Engineer: A tyrosine sits beside a pair of arginines in a helix of our target, a bacterial YkgJ family cysteine cluster protein.

The target sequence is MPSTEQTAPTPDWFEGGVHFRCKGPECGDCCSGKRGPGAVWVNLAEMQQLADVMKLTLDQFTRRYVRRMGRGYSLIERANNDCIFYLPDKGCAVYEARPTQCRTYPFWGRIMAAREKWEQEAQQCPGINADETLVSAEEVRRQLKVDDGRH

The starting minibinder is SLIAALRAAGYSEDEIYRKLGIFPIVVLAIFGRPISEEDLERLIESGYSSTPPYSREELEAELRKSGYSEEQIREMFEFLDRAREELRRLRQ

Analyst: Every structure here is a model, and computation alone decides whether an edit helps, hurts or preserves binding. Each round edits the baseline, the best binder so far.

Engineer: What about leucine in place of Ile25, in the binder's second helix? The isoleucine rests against the target's Tyr65, Ile84 and Phe85.

Analyst: That comes out ahead in the prediction and becomes the baseline. Leucine keeps those partners, and binder Leu28 gains target Met54, though backbone hydrogen bonds to target Ala79 and Asn80 disappear. Branching farther from the backbone probably suits both the helix and this hydrophobic patch.

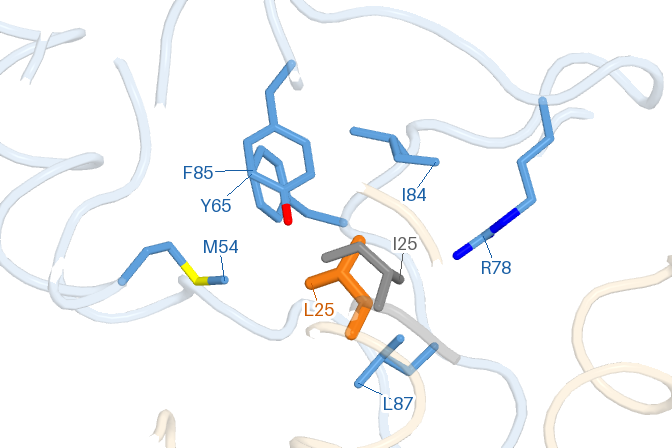
Leucine (orange) replaces Ile25 (gray), with target residues including Tyr65, Ile84 and Phe85 in blue. Dashes in these pictures mark polar contacts in a single prediction; a bond that most other predictions lack is treated as absent in the text.

Engineer: And phenylalanine in place of Tyr17, which lies against target Arg63 and Arg64 from the same binder helix?

Analyst: The variant is expected to be a weaker binder. The ring's contacts persist, so they don't explain it. Perhaps the arginines prefer a polar neighbor.

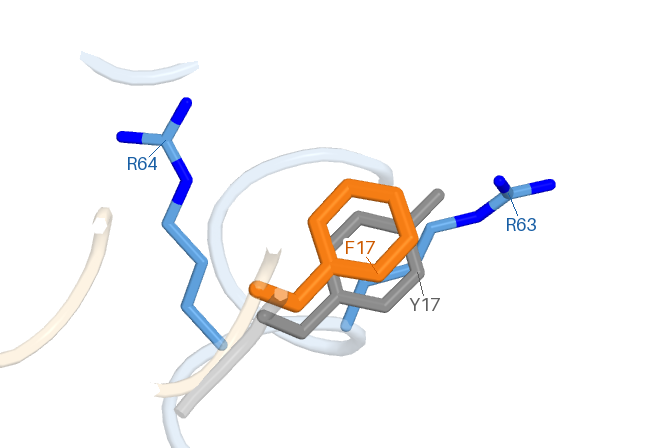
Phenylalanine replaces Tyr17 beside target Arg63 and Arg64.

Engineer: Take tyrosine in place of both Ile35 and Glu37. Ile35, in a loop, grazes target Met54 and Lys55, while Glu37, in the third helix, forms a salt bridge with target Arg64.

Analyst: The pair is predicted to be strongly deleterious, with no reliable bound arrangement. Losing the charge pair may matter, but either edit could be responsible.

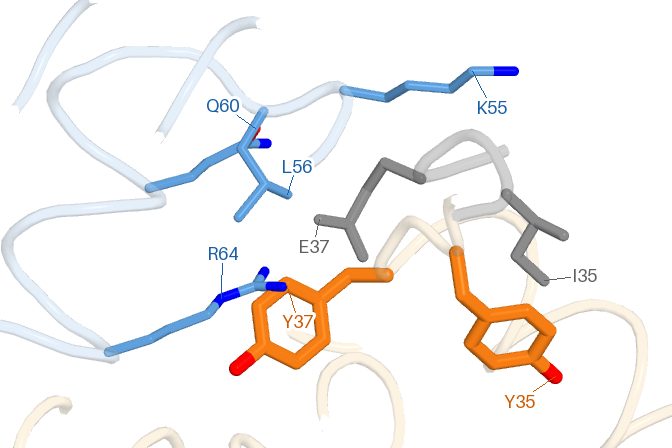
Tyrosines at 35 and 37, overlaid on the baseline's pose, with target Lys55, Leu56, Gln60 and Arg64.

Engineer: Suppose tyrosine in place of Glu37, that Arg64 partner, comes with glutamate in place of Ser66, which touches target Arg78 from the fourth helix?

Analyst: This falls far behind in the prediction, and its placement is uncertain. Suspicion falls on the shared Glu37 edit, although neither round isolates it.

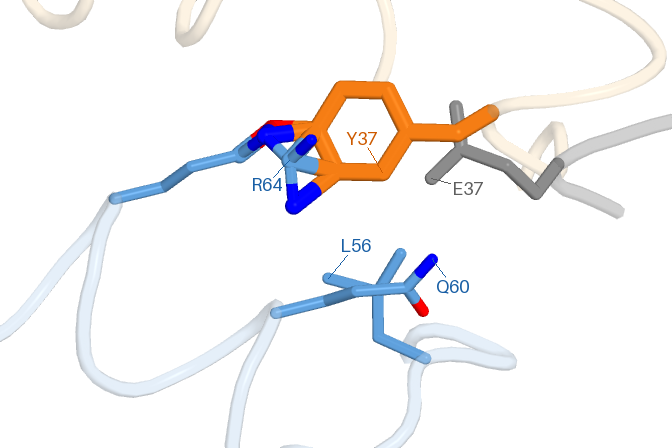
Tyrosine replaces Glu37 near target Leu56, Gln60 and Arg64.

Engineer: How does alanine in place of Leu20 fare? That second-helix leucine leans on target Arg64.

Analyst: It is expected to be a much weaker binder, and no dependable pose emerges. Alanine is probably too short to cover the arginine's hydrocarbon stem.

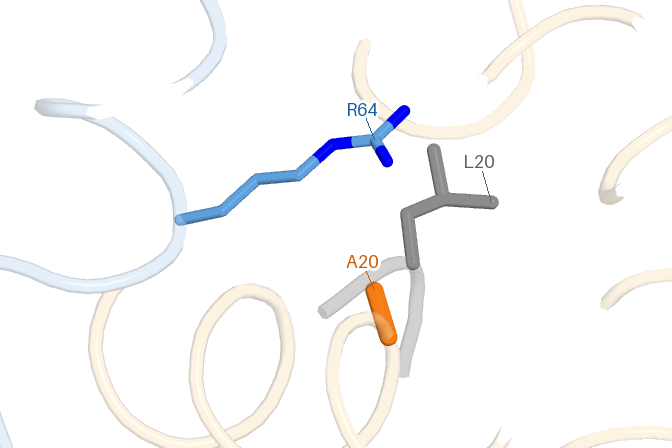
Alanine replaces Leu20 beside target Arg64.

Engineer: What of glutamine in place of Ser36, a loop residue just brushing target Lys55?

Analyst: The edit is predicted to be deleterious. Glutamine also only brushes the lysine. Some contacts form elsewhere, including a salt bridge from binder Glu13 to target Arg63, but binder Leu28 and Pro34 leave target Met54. That lost packing may be the cost.

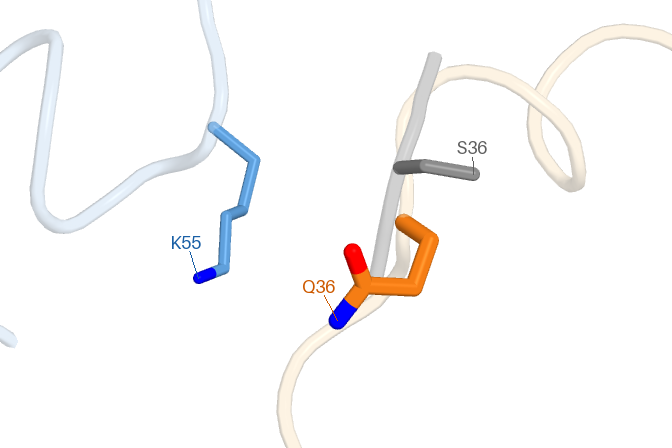
Glutamine replaces Ser36 near target Lys55.

Engineer: Consider alanine in place of Glu62, which hardly reaches target Lys90 from the fourth helix.

Analyst: In the prediction, it comes out far behind. Alanine makes no lasting contact, and binder Leu28 loses target Ala93. Such small changes don't explain the drop, though longer-range attraction to the lysine could matter.

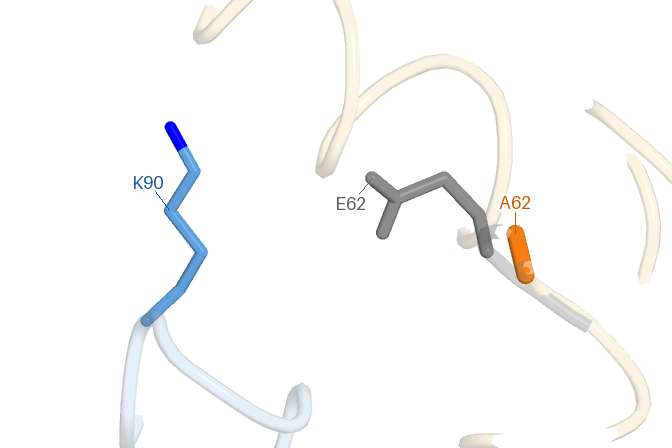
Alanine replaces Glu62 near target Lys90.

Engineer: Along that helix, binder Lys65 rests on target Pro88. What happens with proline in place of Lys65?

Analyst: A much weaker binder is expected, with no trustworthy pose. Proline lacks a backbone amide hydrogen and may distort the helix. It also removes a positive charge near target Asp89.

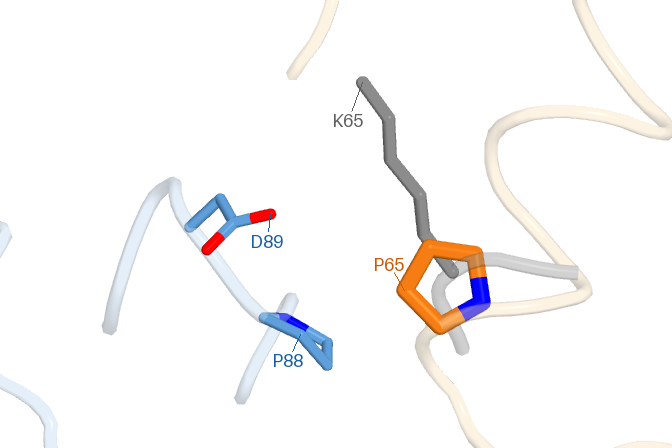
Proline replaces Lys65 near target Pro88 and Asp89.

Engineer: And isoleucine in place of Lys65, that Pro88 contact, with methionine in place of Leu28, which meets target Met54 and Ala93 from the second helix?

Analyst: Together they are predicted to be highly deleterious. Both new residues keep the old partners, so contacts offer no explanation. The lysine's charge is gone again, but methionine could also be responsible.

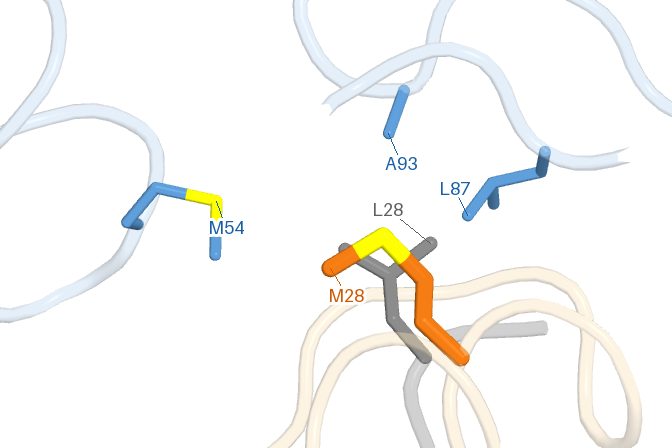
Methionine replaces Leu28 among target Met54, Leu87 and Ala93.

Engineer: What about glutamate in place of Ala29, in the second helix, lightly touching target Leu87 and Lys90?

Analyst: It lands far behind in the prediction. Glutamate lies against Leu87 without pairing with Lys90, and binder Leu28 shifts from target Met54 and Ala93 to Leu87. A bulkier, charged group probably fits this hydrophobic spot poorly.

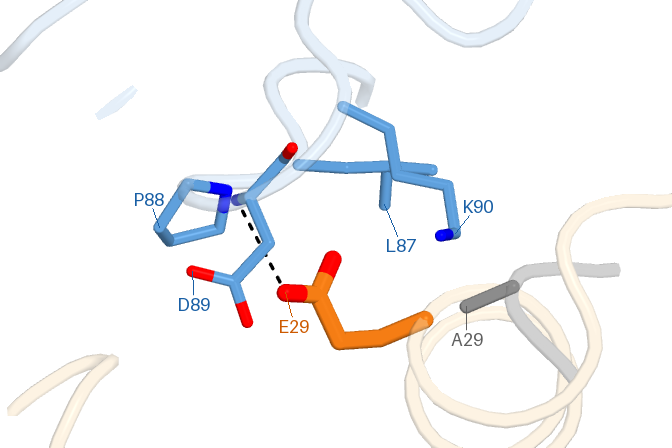
Glutamate replaces Ala29 beside the target loop from Leu87 to Lys90.

Engineer: Back at the leucine against target Arg64, how is tyrosine in place of Leu20?

Analyst: That is predicted to be severely deleterious, leaving the pose unresolved. Taken with alanine, it suggests the space suits a medium-sized aliphatic chain.

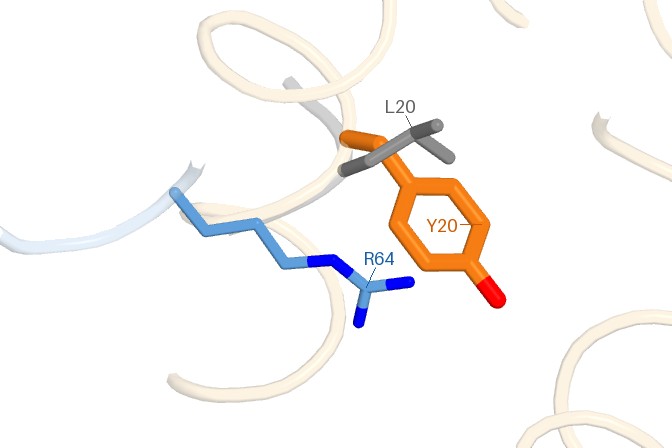
Tyrosine replaces Leu20 beside target Arg64.

Engineer: And lysine in place of Glu37, the salt-bridge partner of target Arg64?

Analyst: Expect a far weaker binder, for which the model settles on no convincing arrangement. Attraction presumably turns into repulsion. This lone edit, consistent with both tyrosine variants, argues for an acid here.

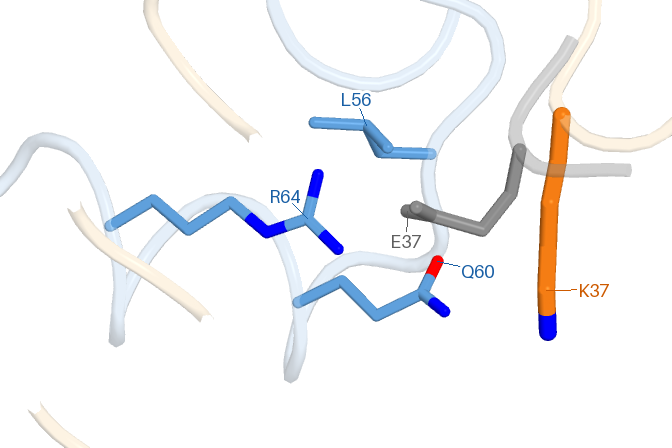
Lysine replaces Glu37 near target Leu56, Gln60 and Arg64.

Engineer: Take alanine in place of Gly21 and threonine in place of Leu25. The glycine's backbone hydrogen-bonds to target Tyr65, and the leucine contacts Tyr65, Ile84 and Phe85.

Analyst: The combination comes out far behind in the prediction. Alanine presses on target Arg64 and Tyr65 without that hydrogen bond, and threonine retains only Ile84. Crowding at 21, an underfilled patch at 25, or both could account for it.

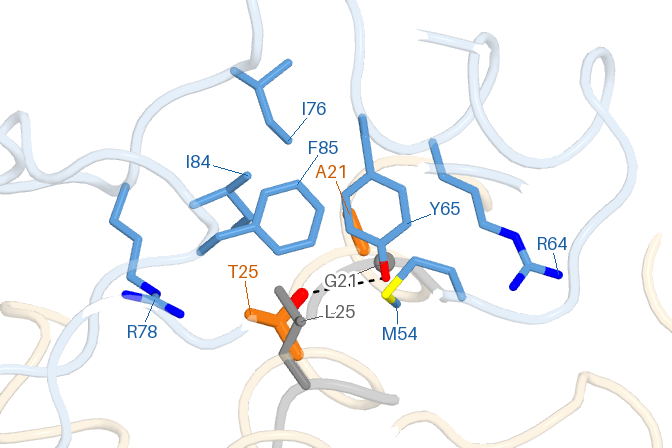
Alanine replaces Gly21 and threonine replaces Leu25 near target Arg64, Tyr65, Ile84 and Phe85.

Engineer: What about asparagine in place of Tyr17, with lysine in place of Pro24, also in the second helix? The tyrosine lies on target Arg63 and Arg64, and the proline skims Arg64 and Tyr65.

Analyst: This is expected to be a stronger binder, and both edits enter the baseline. Asparagine keeps the arginine contacts. Lysine lies along target Met54 and Leu56 and hydrogen-bonds to the Met54 backbone, despite the like charge of Arg64 nearby. Binder Glu13 and Glu62 gain salt bridges to target Arg63 and Lys90, respectively. Added packing or a more regular helix may help, but neither edit can be credited alone.

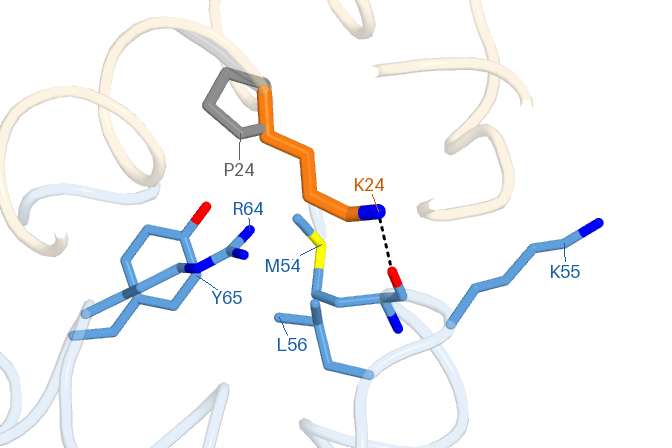
Lysine replaces Pro24 near target Met54, Leu56 and Arg64.

Engineer: Then leucine in place of Lys24, with its Met54 and Leu56 contacts, and isoleucine in place of Leu28, which touches target Met54 and Ala93?

Analyst: The pair is predicted to be neutral, so the baseline stays. Leucine keeps the packing, shedding both the hydrogen bond and the charge near Arg64. Isoleucine holds only Met54, and binder Lys65 loses its salt bridge to target Asp89. Packing may matter more than charge at 24, though the edits could offset each other.

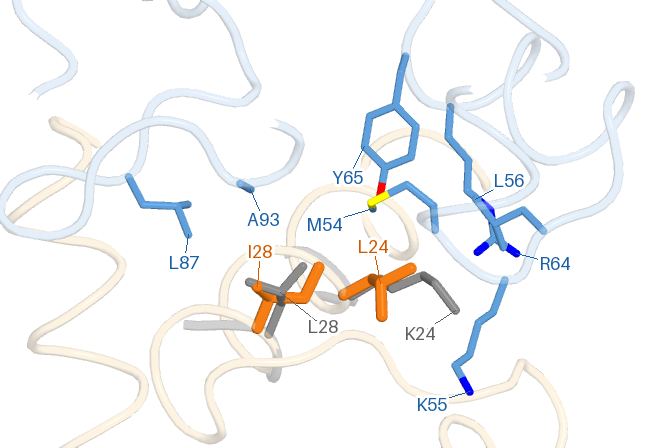
Leucine replaces Lys24 and isoleucine replaces Leu28 near target Met54, Leu56 and Ala93.

Engineer: Which design is best overall?

Analyst: The one carrying Asn17, Lys24 and Leu25. It is expected to be a much stronger binder than the start, and its interface is modelled with confidence.

Its sequence is SLIAALRAAGYSEDEINRKLGIFKLVVLAIFGRPISEEDLERLIESGYSSTPPYSREELEAELRKSGYSEEQIREMFEFLDRAREELRRLRQ

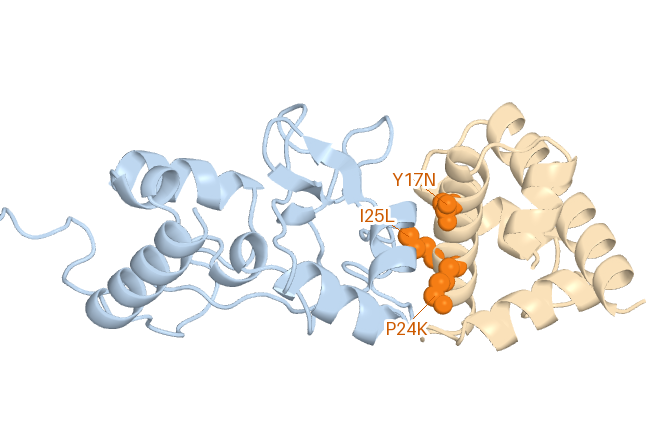
The final complex shows the target in pale blue, the binder in pale orange and the changed side chains as orange spheres.

Engineer: So what does this target want?

Analyst: The predictions favor a binder whose second helix carries the packing, with Leu20 on target Arg64, Leu25 on Tyr65, Ile84 and Phe85, and Leu28 on Met54 and Ala93. They favor a small residue at 29 and probably glycine at 21. Position 17 appears to prefer a polar group, and 24 a chain that reaches target Met54 and Leu56.

Around that core, they favor complementary charges: binder Glu37 for target Arg64, Glu62 for Lys90, and probably Lys65 for Asp89. They disfavor removing or reversing the acids, alanine or tyrosine at 20, glutamate at 29, glutamine at 36 and proline at 65.